Q: The target is translation initiation factor IF-1 2, with the sequence: MAKDDVIQMQGEVIENLPNATFRVKLENGHVVLGHISGKMRMHYIRILPGDKVTVELTPYDLSRARIVFRAK

The starting antibody Fv, numbered sequentially along its heavy (H:) and light (L:) chains, is: VH: QVQLQQSGPRLVRPSQTLSLTCAISGDSVTNEDYYWSWIRQSPSRGLEWLGRTQYLSDRVDDYAVSVKSRITVNPDTSRNQFTLQLNSVTPEDTALYYCARQASKRDGRAATFGYWGQGTLVTVSS VL: QSALTQPASVSGSPGQSITISCTGTSSGGVIFNVVSWYQQHPDKAPKVLLYEVSKRPSGVSSRFSGSKSGNTASLTISGLQAEDQADYHCSSLTRWLQTVFGGGTKLTVL

A: All structures and binding outcomes here are computed predictions, not measurements.

Q: In the first trial, is the binder improved by H:Arg106Phe/L:Glu52Phe/L:Trp96His?

A: It appears not; predicted binding worsens. Originally, H:Arg106 and L:Glu52 rest against target Tyr60, H:Arg106 also hydrogen-bonds to it backbone to backbone, and the L:Trp96 backbone bonds to target Asn28. The variant cannot be placed reliably, so its contacts offer no explanation.

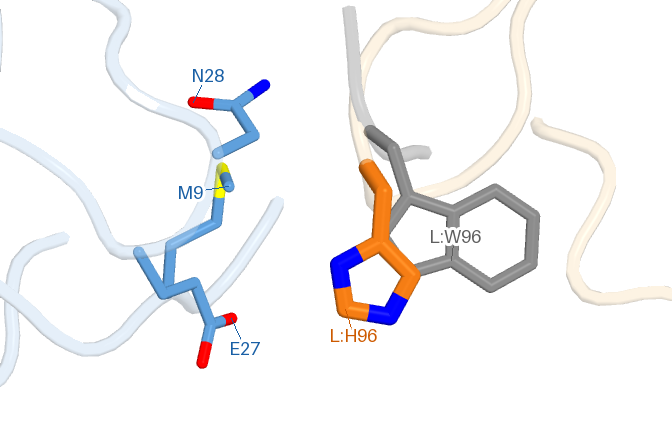
L:Trp96His is shown with the old side chain gray, the new one orange, and target Met9, Glu27 and Asn28 blue. Only one of the repeated predictions is pictured each time, with dashes for its possible hydrogen bonds; a bond that most other predictions lack is treated as absent in the text.

Q: Does the H:Ala110Leu variant gain or lose affinity?

A: It loses predicted affinity. The alanine sits against target Tyr60. Leucine may be too bulky there, though its binding geometry is uncertain.

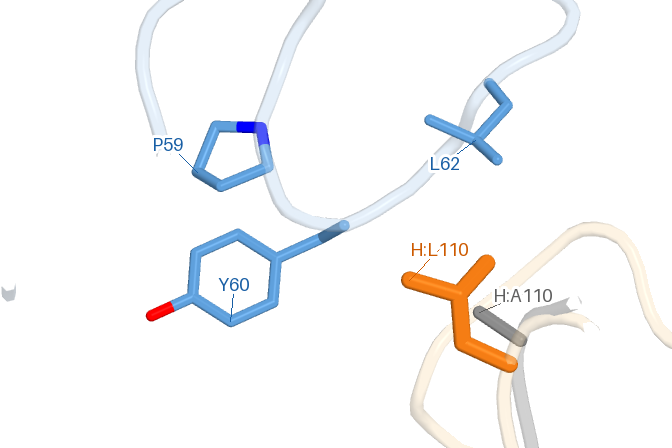
H:Ala110Leu is shown with target Pro59, Tyr60 and Leu62.

Q: Does H:Gln54Tyr bind less or more avidly than the start?

A: Far more avidly, by prediction, and it becomes the incumbent. Glutamine only grazes target Ser63, whereas tyrosine lies against target His30 and hydrogen-bonds to it and to the Val31 backbone. H:Tyr35 also gains bonds to target His30 and the Leu62 backbone, and H:Leu56 meets target Val31. A hydroxyl-tipped ring seems to supply both the reach and the polarity this site needs.

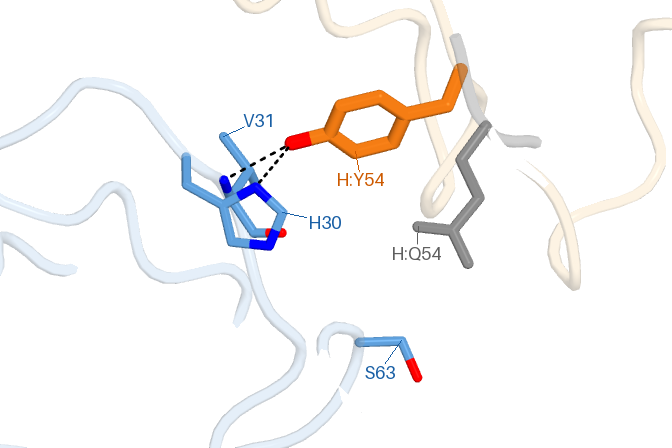
H:Gln54Tyr is shown with target His30, Val31 and Ser63.

Q: Does H:Tyr54Pro raise, lower or preserve binding?

A: It lowers predicted binding sharply. The contacts with target His30 and Val31 vanish, and proline finds no lasting replacement. It may also distort the loop.

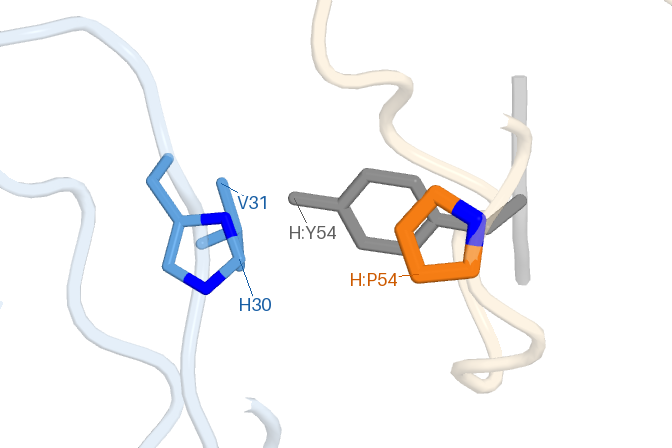
H:Tyr54Pro appears beside target His30 and Val31.

Q: Is the incumbent improved by H:Tyr35Arg?

A: It appears not; modelled binding worsens. Arginine keeps the packing and backbone bond at target Leu62 but loses His30, and a new contact between H:Leu56 and target Ser63 does not compensate. A ring probably fits better between His30 and Leu62.

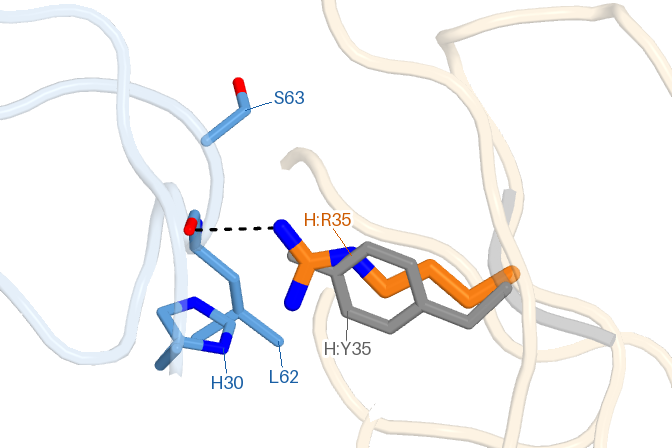
H:Tyr35Arg is shown with target His30, Leu62 and Ser63.

Q: Tell me whether H:Arg106Ser gains or loses affinity.

A: It is predicted to lose affinity. Serine retains both the backbone bond and the packing with target Tyr60, while H:Tyr35 loses its bond to target His30. The longer arginine may cover the Tyr60 ring better.

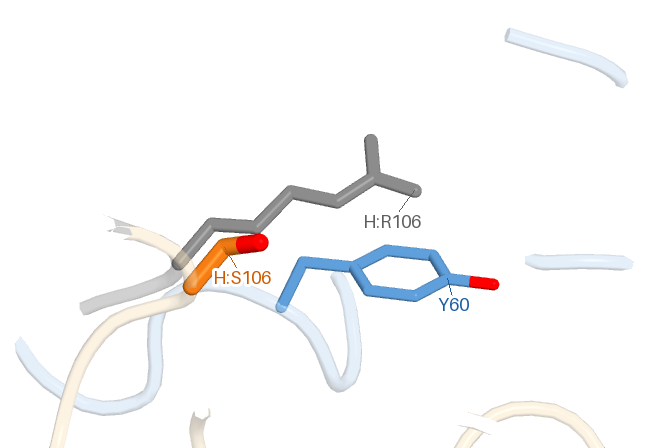
H:Arg106Ser appears beside target Tyr60.

Q: Does H:Tyr54Gln/H:Asp58Pro/L:Asn33Ser bind less or more avidly than the incumbent?

A: Less avidly, by prediction. H:Pro58 gains contact with target Arg23, and L:Ser33 keeps the bond to target Asp5 while dropping one to the Asp4 backbone. H:Gln54 gives up target His30 and Val31, and H:Tyr35 and H:Leu56 lose contacts on that strand too. Removing the tyrosine is the likeliest cause, given the earlier single mutation.

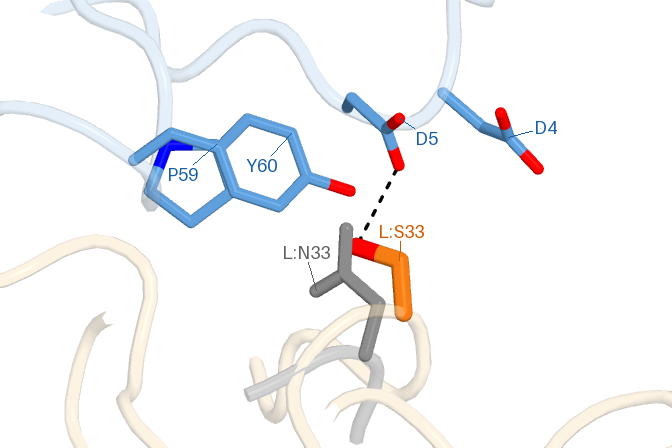
L:Asn33Ser is shown with target Asp4, Asp5, Pro59 and Tyr60.

Q: Indicate whether H:Arg52Asn/H:Val60Met/L:Asn33Lys raises, lowers or preserves binding.

A: It lowers computed binding. L:Lys33 replaces hydrogen bonds with salt bridges to target Asp4 and Asp5, and H:Met60 reaches target Arg23 as well as Val31. However, target His30 loses its contact with L:Leu97 and its faint one with H:Arg52. Exposed salt bridges often repay little of the cost of shedding water, but no single mutation can be blamed.

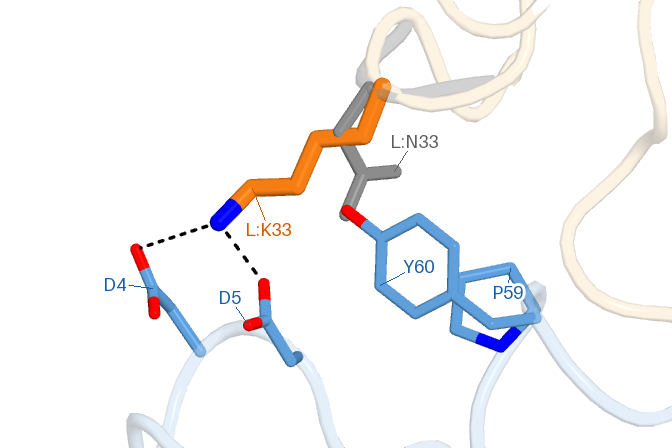
L:Asn33Lys is shown with target Asp4, Asp5, Pro59 and Tyr60.

Q: Is the binder improved by H:Tyr35Phe/H:Asp58Gly/L:Asn33Ser?

A: It appears not; predicted binding is about the same, so the incumbent stays. H:Phe35 still leans on target Leu62 but loses both hydrogen bonds and its His30 contact. L:Ser33 bonds only to target Asp5, and H:Gly58, like the aspartate, merely brushes target Arg23. A new bond from the H:Ser57 backbone to Arg23 may offset the losses, or the lost bonds may be worth little.

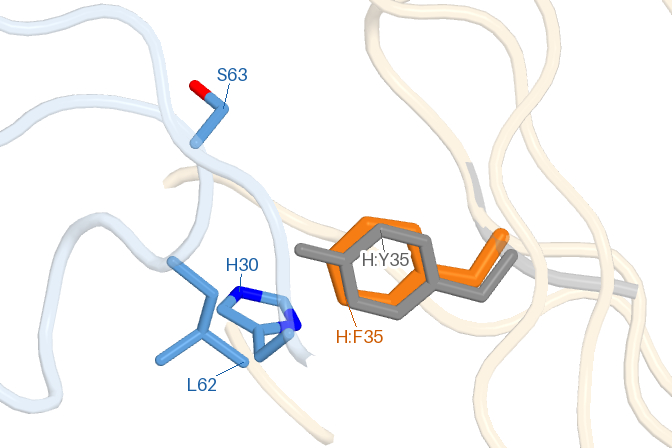
H:Tyr35Phe is shown with target His30, Leu62 and Ser63.

Q: Does the H:Ser104Asp variant gain or lose affinity?

A: It loses a great deal of predicted affinity. The serine's backbone bond to target Leu62 disappears, H:Arg106 lets go of target Tyr60, and H:Tyr35 loses its bond to target His30. A carboxylate may be costly to bury, or be repelled by target Asp61, displacing the loop.

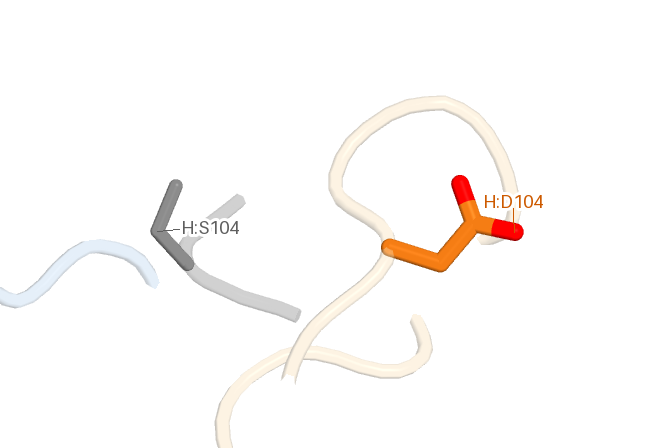
H:Ser104Asp is shown with the old binder laid onto the new pose and no target residue close enough to draw.

Q: Does H:Ser104Lys bind less or more avidly?

A: More avidly, by prediction, and it joins H:Tyr54 in the incumbent. Lysine keeps the backbone bond to target Leu62 and adds packing against Ser63, although H:Tyr35 loses its bond to the Leu62 backbone. The long side chain plausibly adds contact surface, and its charge may suit the neighbourhood of target Asp61.

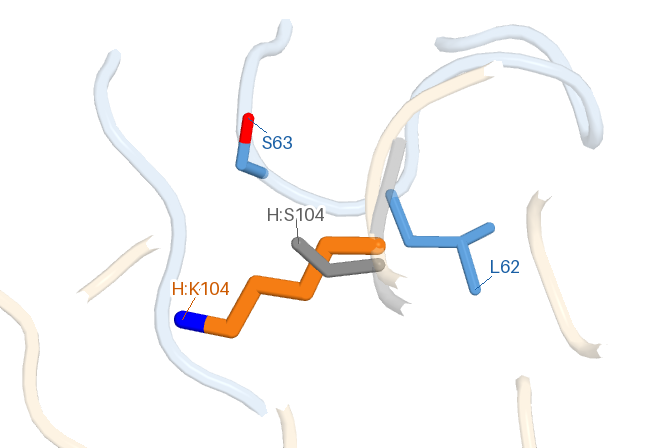
H:Ser104Lys appears beside target Leu62 and Ser63.

Q: Does H:Ser57Gly raise, lower or preserve binding?

A: It roughly preserves modelled binding and is not kept. Serine only skims target Leu17 and Arg23, and glycine still skims Arg23, so there seems little to lose.

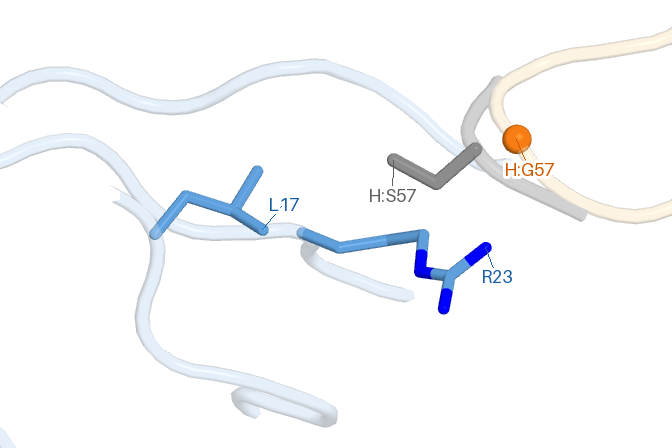
H:Ser57Gly appears beside target Leu17 and Arg23.

Q: Is the incumbent improved by H:Tyr35Phe/H:Ser57Gly/H:Val60Ala?

A: It appears so; predicted binding improves, and all three carry forward. H:Phe35 sits against target His30 and Leu62 without the tyrosine's bond to His30, H:Gly57 makes no lasting contact, and H:Ala60 touches target Val31 as valine does. These contacts do not explain the gain, and no one mutation can take the credit.

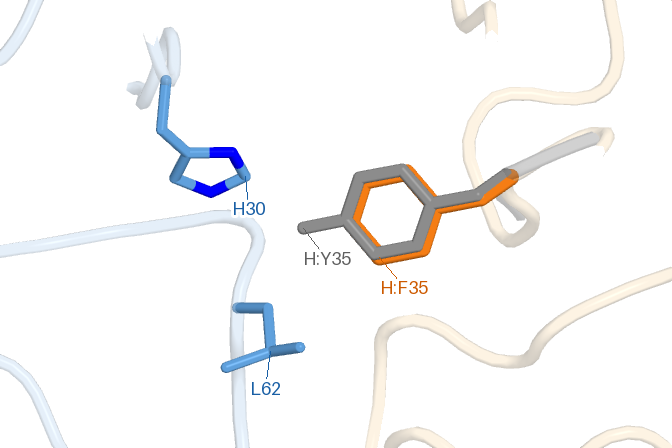
H:Tyr35Phe appears beside target His30 and Leu62.

Q: Tell me whether H:Lys104Leu/H:Arg106Ile/L:Leu93Ile gains or loses affinity.

A: It loses computed affinity. H:Leu104 keeps the lysine's contacts and adds packing with target Leu62, and L:Ile93 still meets target Pro59 and Leu62. H:Ile106, however, loses both the backbone bond and the packing with target Tyr60. That is a plausible cause, though this trial does not isolate it.

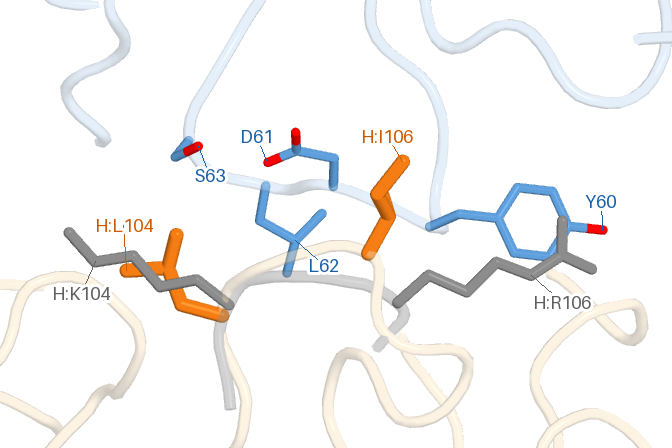
H:Lys104Leu and H:Arg106Ile are shown with target Tyr60, Asp61, Leu62 and Ser63.

Q: Does H:Arg59Gln bind less or more avidly than the incumbent?

A: About equally avidly, by prediction, and it is not adopted. Neither side chain engages the target consistently.

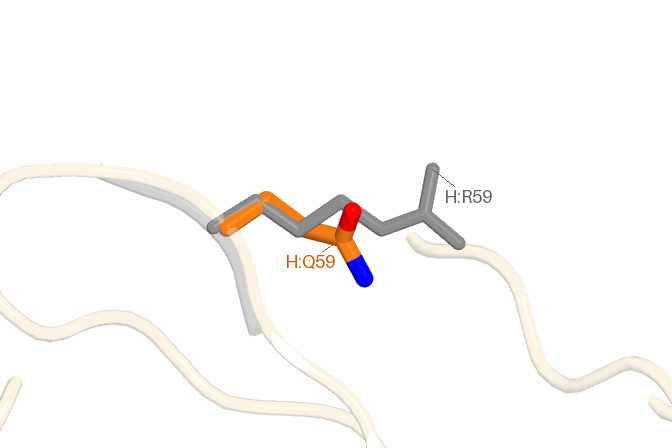
H:Arg59Gln is shown with no target residue near enough to draw.

Q: Indicate whether H:Tyr54Met/H:Asp61Gln/L:Ile31Val raises, lowers or preserves binding.

A: It lowers predicted binding greatly. H:Met54 touches target His30 but forms neither of the tyrosine's hydrogen bonds, and H:Asp62 loses its hold on His30 too. H:Gln61 still grazes target Gly29, and L:Val31 keeps target Ile7 and Pro59, so suspicion falls mainly on the methionine.

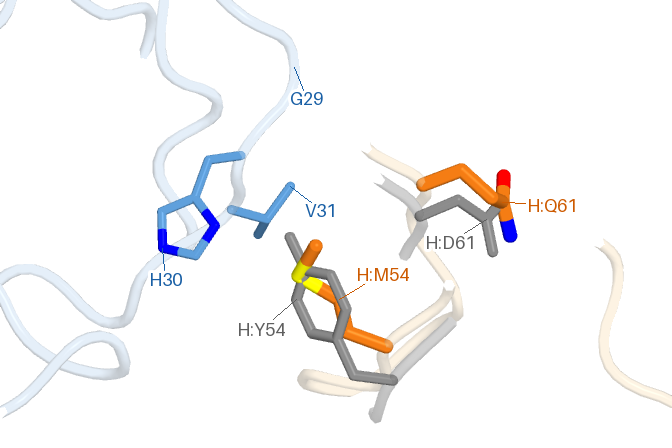
H:Tyr54Met and H:Asp61Gln are shown with target Gly29, His30 and Val31.

Q: Is the binder improved by H:Asp58Glu/H:Lys105His/L:Trp96Ser?

A: It appears not; predicted binding hardly changes, and the incumbent stays. H:His105 turns a faint contact with target Asp61 into a hydrogen bond, L:Ser96 keeps the backbone bond to target Asn28, and L:Arg95 gains a bond to the target Val6 backbone. H:Glu58 trades a glancing contact with target Arg23 for a place near the like-charged Glu15, which may cancel those gains.

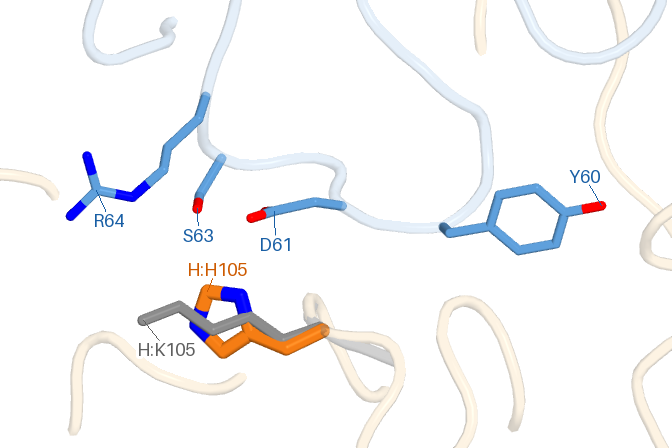
H:Lys105His is shown with target Tyr60, Asp61, Ser63 and Arg64.

Q: Which design is best overall?

A: The one carrying H:Tyr35Phe/H:Gln54Tyr/H:Ser57Gly/H:Val60Ala/H:Ser104Lys. It is predicted to bind far better than the start, with a confidently modelled interface. Its sequence is: VH: QVQLQQSGPRLVRPSQTLSLTCAISGDSVTNEDYFWSWIRQSPSRGLEWLGRTYYLGDRADDYAVSVKSRITVNPDTSRNQFTLQLNSVTPEDTALYYCARQAKKRDGRAATFGYWGQGTLVTVSS VL: QSALTQPASVSGSPGQSITISCTGTSSGGVIFNVVSWYQQHPDKAPKVLLYEVSKRPSGVSSRFSGSKSGNTASLTISGLQAEDQADYHCSSLTRWLQTVFGGGTKLTVL

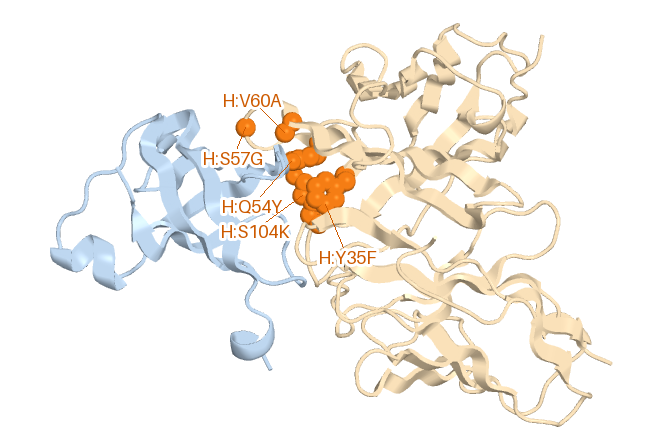
The whole final complex shows the target in pale blue and the binder in pale orange, with side chains that differ from the start as orange spheres.

Q: What does this target want from a binder?

A: The predictions favor a hold on two patches. At target His30 and Val31, they favor H:Tyr54, which both packs and hydrogen-bonds, supported by H:Leu56 and H:Asp62. An aromatic residue, H:Phe35 or H:Tyr35, links that patch to target Leu62.

At the target loop from Pro59 to Ser63, they favor backbone hydrogen bonds from H:Lys104 and H:Arg106, whose long, positive side chains suit these positions. The small H:Ala110 sits against target Tyr60, and the hydrophobic L:Ile31, L:Val34 and L:Leu93 surround target Pro59.

They disfavor replacing H:Tyr54, putting aspartate in place of H:Lys104 or arginine in place of H:Phe35, shortening H:Arg106 and adding bulk at H:Ala110. Heavy-chain positions 57 and 59 tolerate the mutations tried, and extra contacts at the rim are not expected to make up for weakening either patch.